# Mutating a minibinder against Regulator of RpoS

The binder covered a patch on Regulator of RpoS, from Candidatus Brocadiales, where two helical stretches and their adjoining loops presented leucine and isoleucine side chains bordered by polar and charged ones. No binding was measured here: every structure and outcome was computed.

Target sequence, possibly one domain of the protein: MKLKAIVLEDNDSLRTLIYGILKDRGYEVHAFSEPFLSPLCHDREFPCPEGHTCPNIIITDIDMPNMTGFEFIEYQKSKGCKIQNIGIMSGRWTSENIKHAKRLACHMFNKPFKIGEVKKWLDECEKELDRNSKLIDMQTSC

Starting binder, 67 residues: PPVLSEAVLERLAAIIRRAAPDDDLDDEDLYYYFLFAFVEEGRAPSSLTDDERRRSFRQVLPILKAR

Modelled complex:
């Protein structure tokens, strides 16, 4: 079953780079230049096949038109999304934004980011997701 | 056969050199910067098939490594 990723980044070239990294790792990738292009912002459930499934990965910029990355994440959590693997990108991490990212348990990336840092973070996320899948399989009866 | 002209390949290489941080990147990482450069040139990656993009990237590599 494919892992699902959402990417929110207004820079077309950077969004394409991130899309490529995730696509090569086998993700079903949904990439948007701003939150309002995503179905998640139109009073609809996240477009998971079964309604309650959140994306496995979110990677978002902080500064986007109309809605910040933090506001997007808070909105998803307010709707019941339990996603834990959230990466936030910024060209400048203020003390206020650092505190906000920590409250939301988000991983912080600096822009311009190093591909290796993203890959290492994805490796950690995928180990956690694989472990949770194996625990669920054990619970459902063997 | 080449998918993109040599002039286009050289412009893409110049963008990759400017955008990528150093020469420690492997070819996989350089491919992501190739996609970045393709968009910087105003070209949609979907204008090429996956195979055509990978072939074009392999043609860019010698230009990048000719130093």
């Amino acid at each position: 079953m494919k892992l699902k990723a959402i990417v929110l980044e207004d820079n077309d070239s950077l969004r394409t780079l991130i899309y490529g990294i995730l696509k090569d790792r086998g993700y079903e990738v949904h990439a948007f230049s701003e939150p309002f292009l995503s179905p998640l912002c139109h009073d609809r459930e996240f477009p998971c096949p079964e309604g309650h499934t959140c994306p496995n990965i979110i990677i978002t910029d902080i500064d986007m038109p109309n809605m910040t990355g933090f506001e997007f994440i808070e909105y998803q959590k307010s709707k019941g999304c339990k996603i834990q693997n959230i990466g936030i990108m910024s060209g400048r991490w203020t003390s206020e934004n650092i505190k906000h990212a920590k409250r939301l348990a988000c991983h912080m990336f600096n822009k311009p980011f190093k591909i290796g840092e993203v890959k290492k973070w994805l490796d950690e996320c995928e180990k956690e997701l694989d472990r949770n899948s194996k625990l669920i399989d054990m619970q459902t009866s063997c | 056969p080449p998918v993109l002209s040599e002039a286009v390949l050289e412009r893409l290489a110049a963008i990759i050199r400017r955008a990528a941080p150093d020469d420690d990147l492997d070819d996989e990482d350089l491919y992501y910067y190739f996609l970045f450069a393709f968009v910087e040139e105003g070209r949609a990656p979907s204008s090429l098939t996956d195979d055509e993009r990978r072939r074009s990237f392999r043609q860019v590599l010698p230009i990048l490594k000719a130093r």

The binder's second helix lay across this patch. Its Tyr32, Tyr33 and Phe36 together covered target Leu14, Leu17, Ile21 and Ile115. At one end, binder Glu28 and Asp29 paired with target Lys119; at the other, binder Val39 and Glu40 met target Ser13. Each variant was made from the best design so far, called the incumbent.

1. For the V39M variant, predicted affinity declined sharply. Binder Val39 had rested against target Asp12, Ser13 and Thr16, whereas the methionine variant could not be placed reliably. A compact side chain may have suited that spot better than a long, flexible one.

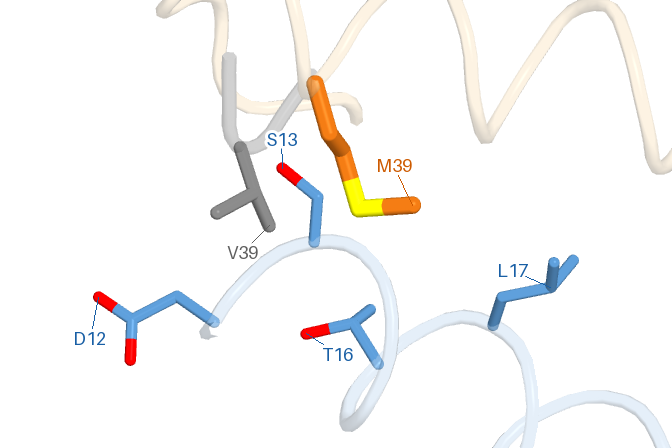
V39M near target Asp12, Ser13, Thr16 and Leu17, with the old side chain gray, the new one orange and target residues blue. These views use one predicted model apiece and draw its polar contacts as dashes; the text counts only contacts that most of the models share.

2. The binder was altered by E28A, L35Y and P45Q, and its modelled grip loosened greatly. Alanine could not keep Glu28's salt bridge to target Lys119, while binder Leu35 and Pro45, which had only grazed target Thr16, both grew larger. No dependable complex emerged to show which change mattered.

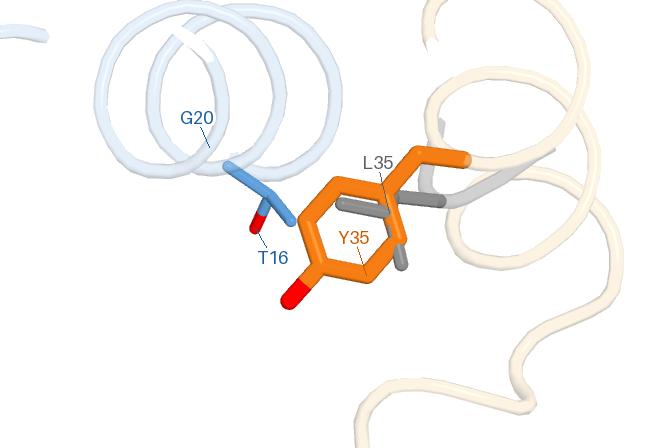
L35Y beside target Thr16 and Gly20.

3. With R58K, predicted target engagement improved, and this variant became the incumbent. Neither arginine nor lysine at this site in the binder's third helix kept contact with the target, so the contacts did not explain the gain.

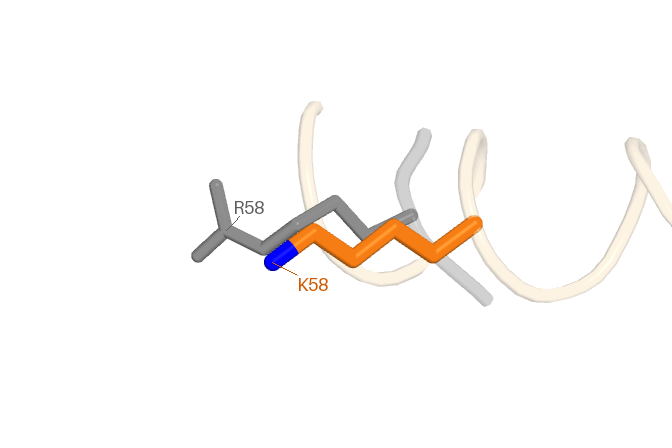
R58K, with no target residue close enough to draw.

4. Y32V was expected to weaken binding severely. Binder Tyr32 had lain against target Gly20, Ile21 and Ile115 and hydrogen-bonded to Asp24. Glycine leaves room on a helix surface for a neighboring ring, and valine, with neither the reach nor the hydroxyl, probably left that space unfilled. The variant had no trustworthy placement.

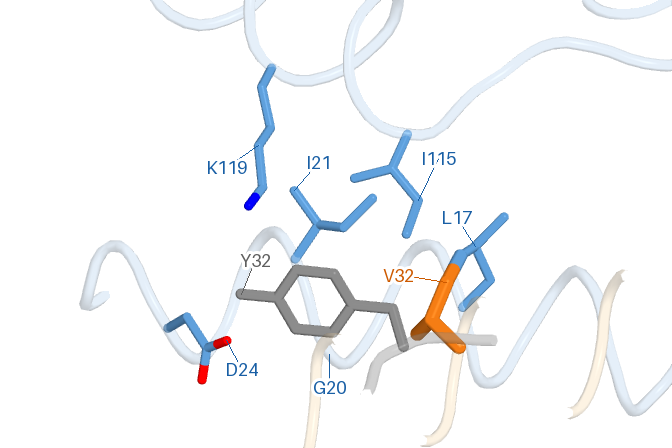
Y32V among target Leu17, Gly20, Ile21, Asp24, Ile115 and Lys119.

5. The binder with Y33F, L35F and R54E was a far weaker predicted hit than the incumbent, and its position was uncertain. In the incumbent, Tyr33 had touched target Leu17 and Ile115 and made a hydrogen bond to the Phe113 backbone, which a phenylalanine side chain cannot do. L35F added bulk near target Thr16, and R54E put a negative charge near target Asp24. Any of these could have contributed.

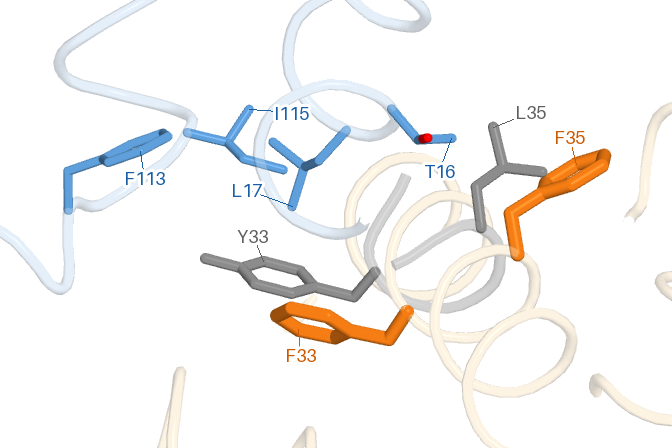
Y33F and L35F laid onto the earlier design's pose, near target Thr16, Leu17, Phe113 and Ile115.

6. F38M made the binder bind much worse in the prediction, leaving no reliable bound arrangement. Although binder Phe38 belonged to the second helix, it had no lasting target contact, so no lost interaction accounted for the result.

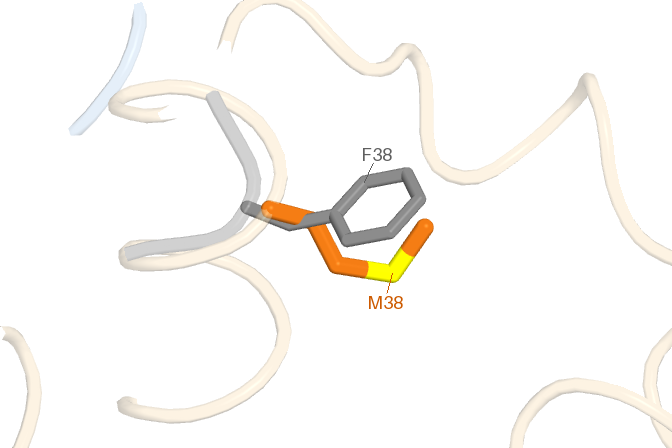
F38M, with no target residue within drawing range.

7. For the variant combining D23Q, V39Q and P45D, computed affinity fell steeply. D23Q removed the charge with which a binder loop had paired with target Lys114. The other mutations put polar groups near target Thr16, where valine and proline had offered hydrocarbon. With no credible complex, their effects could not be separated.

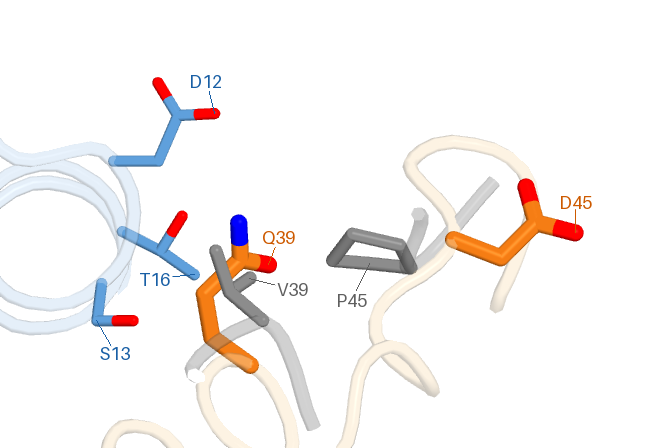
V39Q and P45D near target Asp12, Ser13 and Thr16.

8. The mutations D29E, Y32E and F36R greatly loosened the binder's predicted grip and left its placement unresolved. Binder Phe36 had covered target Ser13, Leu14 and Leu17, and Tyr32 had covered target Ile21 and Ile115. Charged replacements probably suited that oily surface poorly, since burying a charge costs its hydration. D29E also lengthened the partner of target Lys119, so no single cause was isolated.

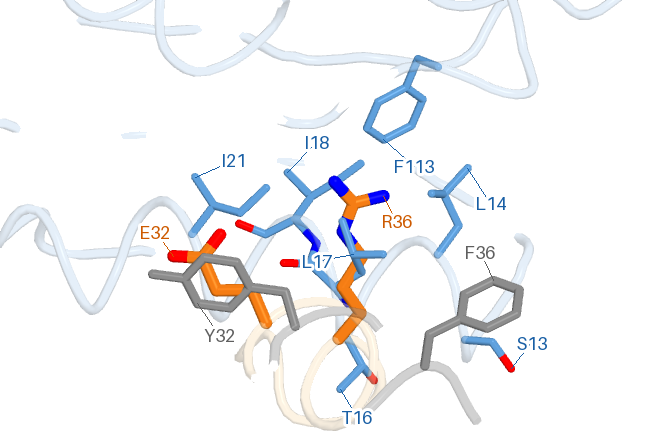
Y32E and F36R laid onto the earlier design's pose, with target residues including Ser13, Leu14, Leu17 and Ile21.

9. With I16V, L25A and E28D, modelled engagement improved, and all three were carried forward. Binder positions 16 and 25 had no steady target contact before or after. Glu28 had bridged to target Lys119 but also sat near the like-charged target Asp24; the shorter Asp28 did neither. Meanwhile, binder Arg54 gained a salt bridge to Asp24. Better charge matching there was a plausible explanation, though no one mutation could be credited.

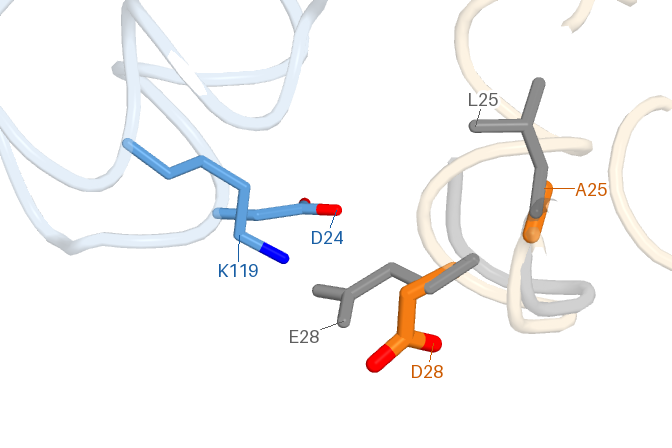
E28D and L25A, shown with target Asp24 and Lys119.

10. Together, L35Y, P45A and R54F were expected to weaken binding greatly. Phenylalanine could not preserve Arg54's new salt bridge to target Asp24. Binder Leu35 had brushed target Thr16 and Gly20, where tyrosine may have been too bulky, and Pro45 had skimmed Thr16. The new contacts could not be established.

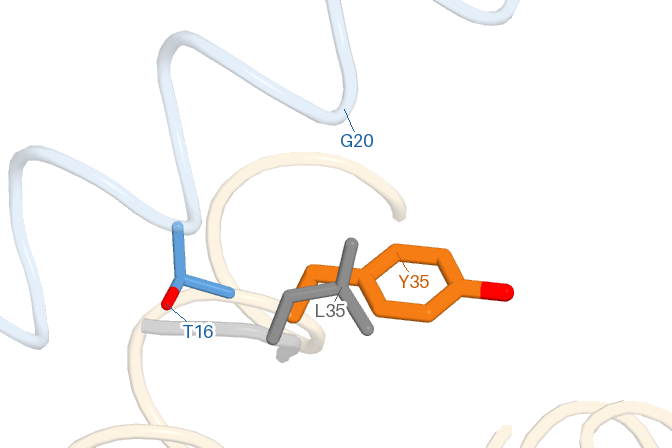
L35Y laid onto the earlier design's pose, beside target Thr16 and Gly20.

11. The binder with F38M was a stronger predicted hit and became the incumbent. Neither side chain held a target contact, and binder Glu40 lost a backbone hydrogen bond to target Ser13, so the contacts offered no explanation. The same mutation had fared badly in variant 6, before I16V, L25A and E28D were present, suggesting that its effect depended on the rest of the binder.

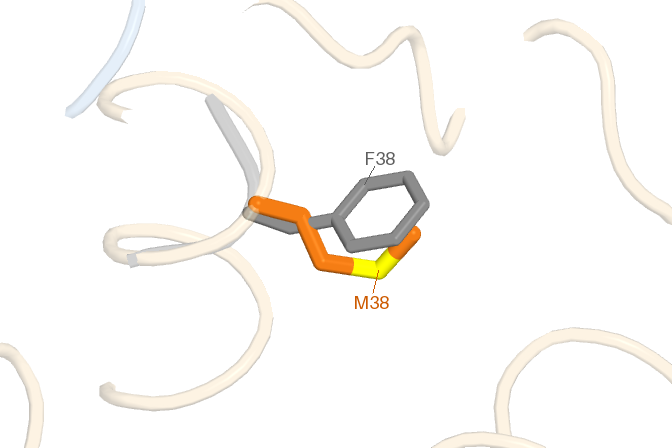
F38M, with no target residue near enough to appear.

12. P21G and L61I made the binder bind better in the model, and both were kept. Binder Pro21 had lightly touched target Lys114, whereas Gly21 made no lasting contact; position 61 made none before or after. Nearby, binder Asp23 now leaned on target Lys114 and hydrogen-bonded to the Ile115 backbone, while farther away binder Pro45 settled against target Thr16. Glycine's flexibility may have let its loop adjust, but it was not tested alone.

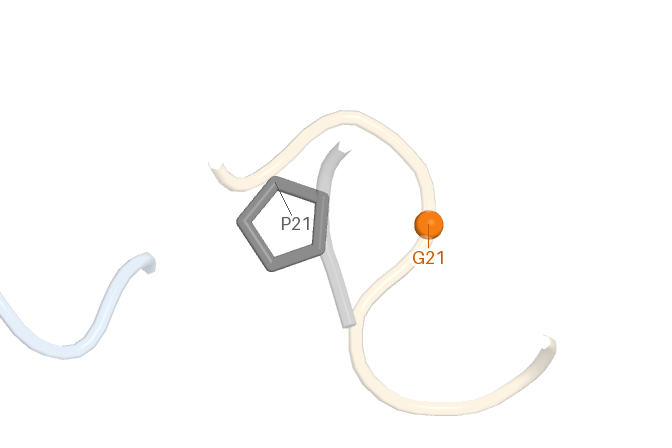
P21G, with the old binder laid onto the new pose and no target residue close enough to draw.

13. For the L4F variant, predicted affinity held roughly steady, and the incumbent stayed. This loop position near the binder's amino terminus did not engage the target with either side chain.

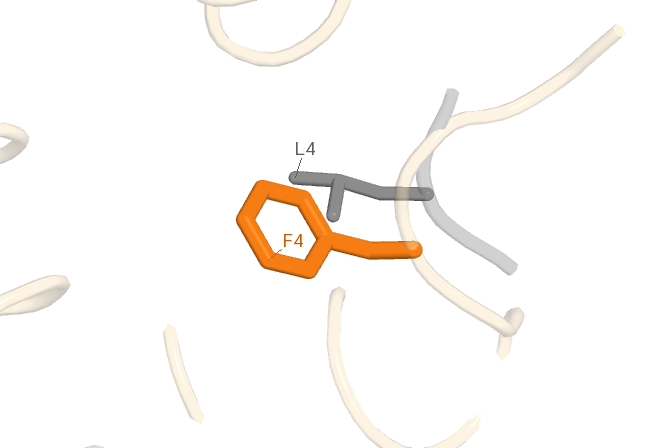
L4F, with no target residue within drawing range.

14. The binder was altered by D29P and E40F, and its computed grip loosened drastically, with no well-defined complex. Binder Asp29 had touched target Ile115 and paired with Lys119, while binder Glu40 had hydrogen-bonded to target Ser13. The mutations thus removed polar partners at both ends of the contact helix, and proline, lacking a backbone amide hydrogen, may also have disturbed it.

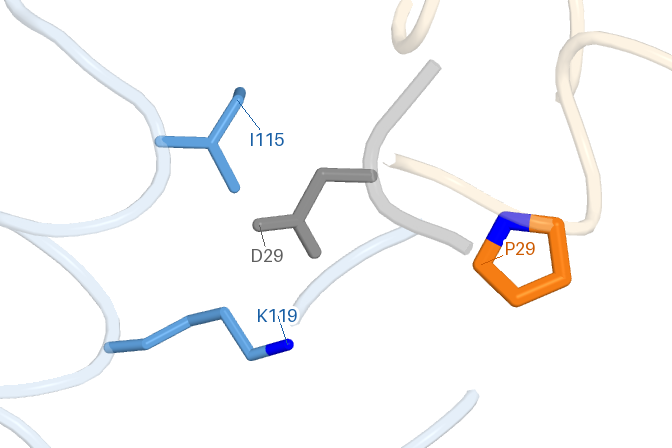
D29P laid onto the earlier design's pose, near target Ile115 and Lys119.

15. With L9R, R43I and R67Q, predicted engagement was comparable to the incumbent's, and the mutations were not kept. These binder positions, one in the first helix and two in loops, had no persistent target contact before or after, consistent with charge changes there mattering little overall.

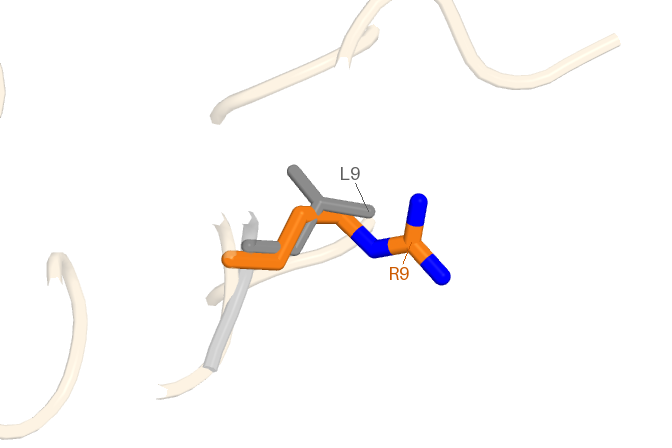
L9R, with no target residue near enough to appear.

16. L9R with F57A was expected to weaken binding, and the incumbent remained. Neither position engaged the target, yet binder Pro45 lost its contact with target Thr16. Because L9R had been tolerated in variant 15, albeit in other company, F57A was the likelier cause, perhaps through loss of internal support from the third helix.

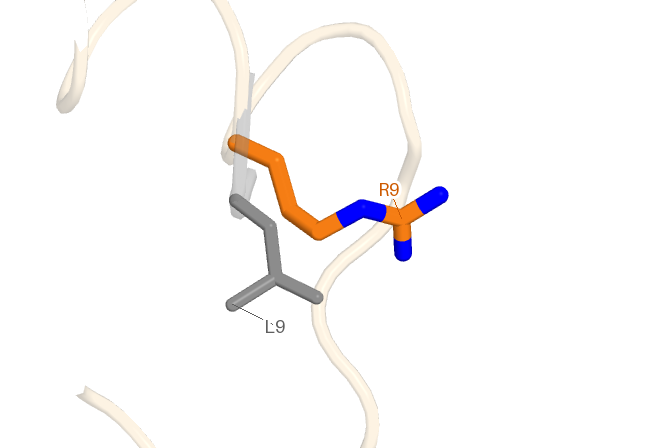
L9R, with no target residue close enough to draw.

The best design was variant 12, which carried I16V, P21G, L25A, E28D, F38M, R58K and L61I and was predicted to bind far better than the start.

Final sequence: PPVLSEAVLERLAAIVRRAAGDDDADDDDLYYYFLFAMVEEGRAPSSLTDDERRRSFKQVIPILKAR

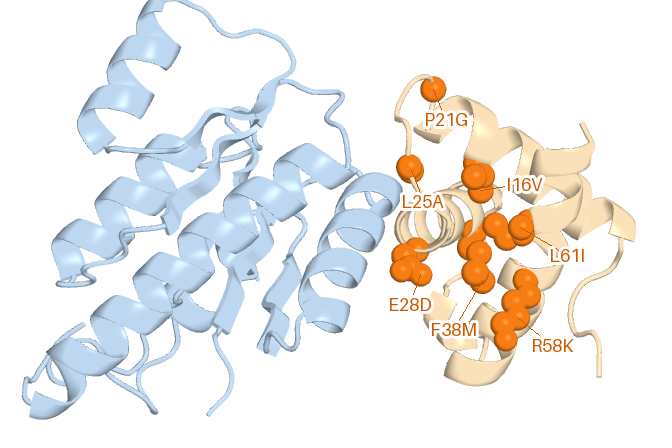
The final complex, with the target pale blue, the binder pale orange and side chains that differ from the start as orange spheres.

The predictions favored an aromatic center on the binder's second helix: Tyr32 over target Gly20 and Ile21 with a hydrogen bond to Asp24, Tyr33 against target Leu17 and Ile115, and Phe36 against target Leu14 and Leu17. Compact binder Val39 and Pro45 suited target Thr16. Around them, the favored design matched binder Asp29 with target Lys119, binder Arg54 with target Asp24, binder Glu40 with target Ser13, and binder Asp23 with target Lys114 and the Ile115 backbone.

The predictions disfavored shrinking binder Tyr32 or lengthening Val39. On weaker evidence from combined mutations, they also argued against charging the aromatic center, placing a ring at binder position 35, stripping the polar partners or truncating binder Phe57. None of the retained replacements steadily touched the target: the predicted gains came from preserving the central contacts while changing the residues around them.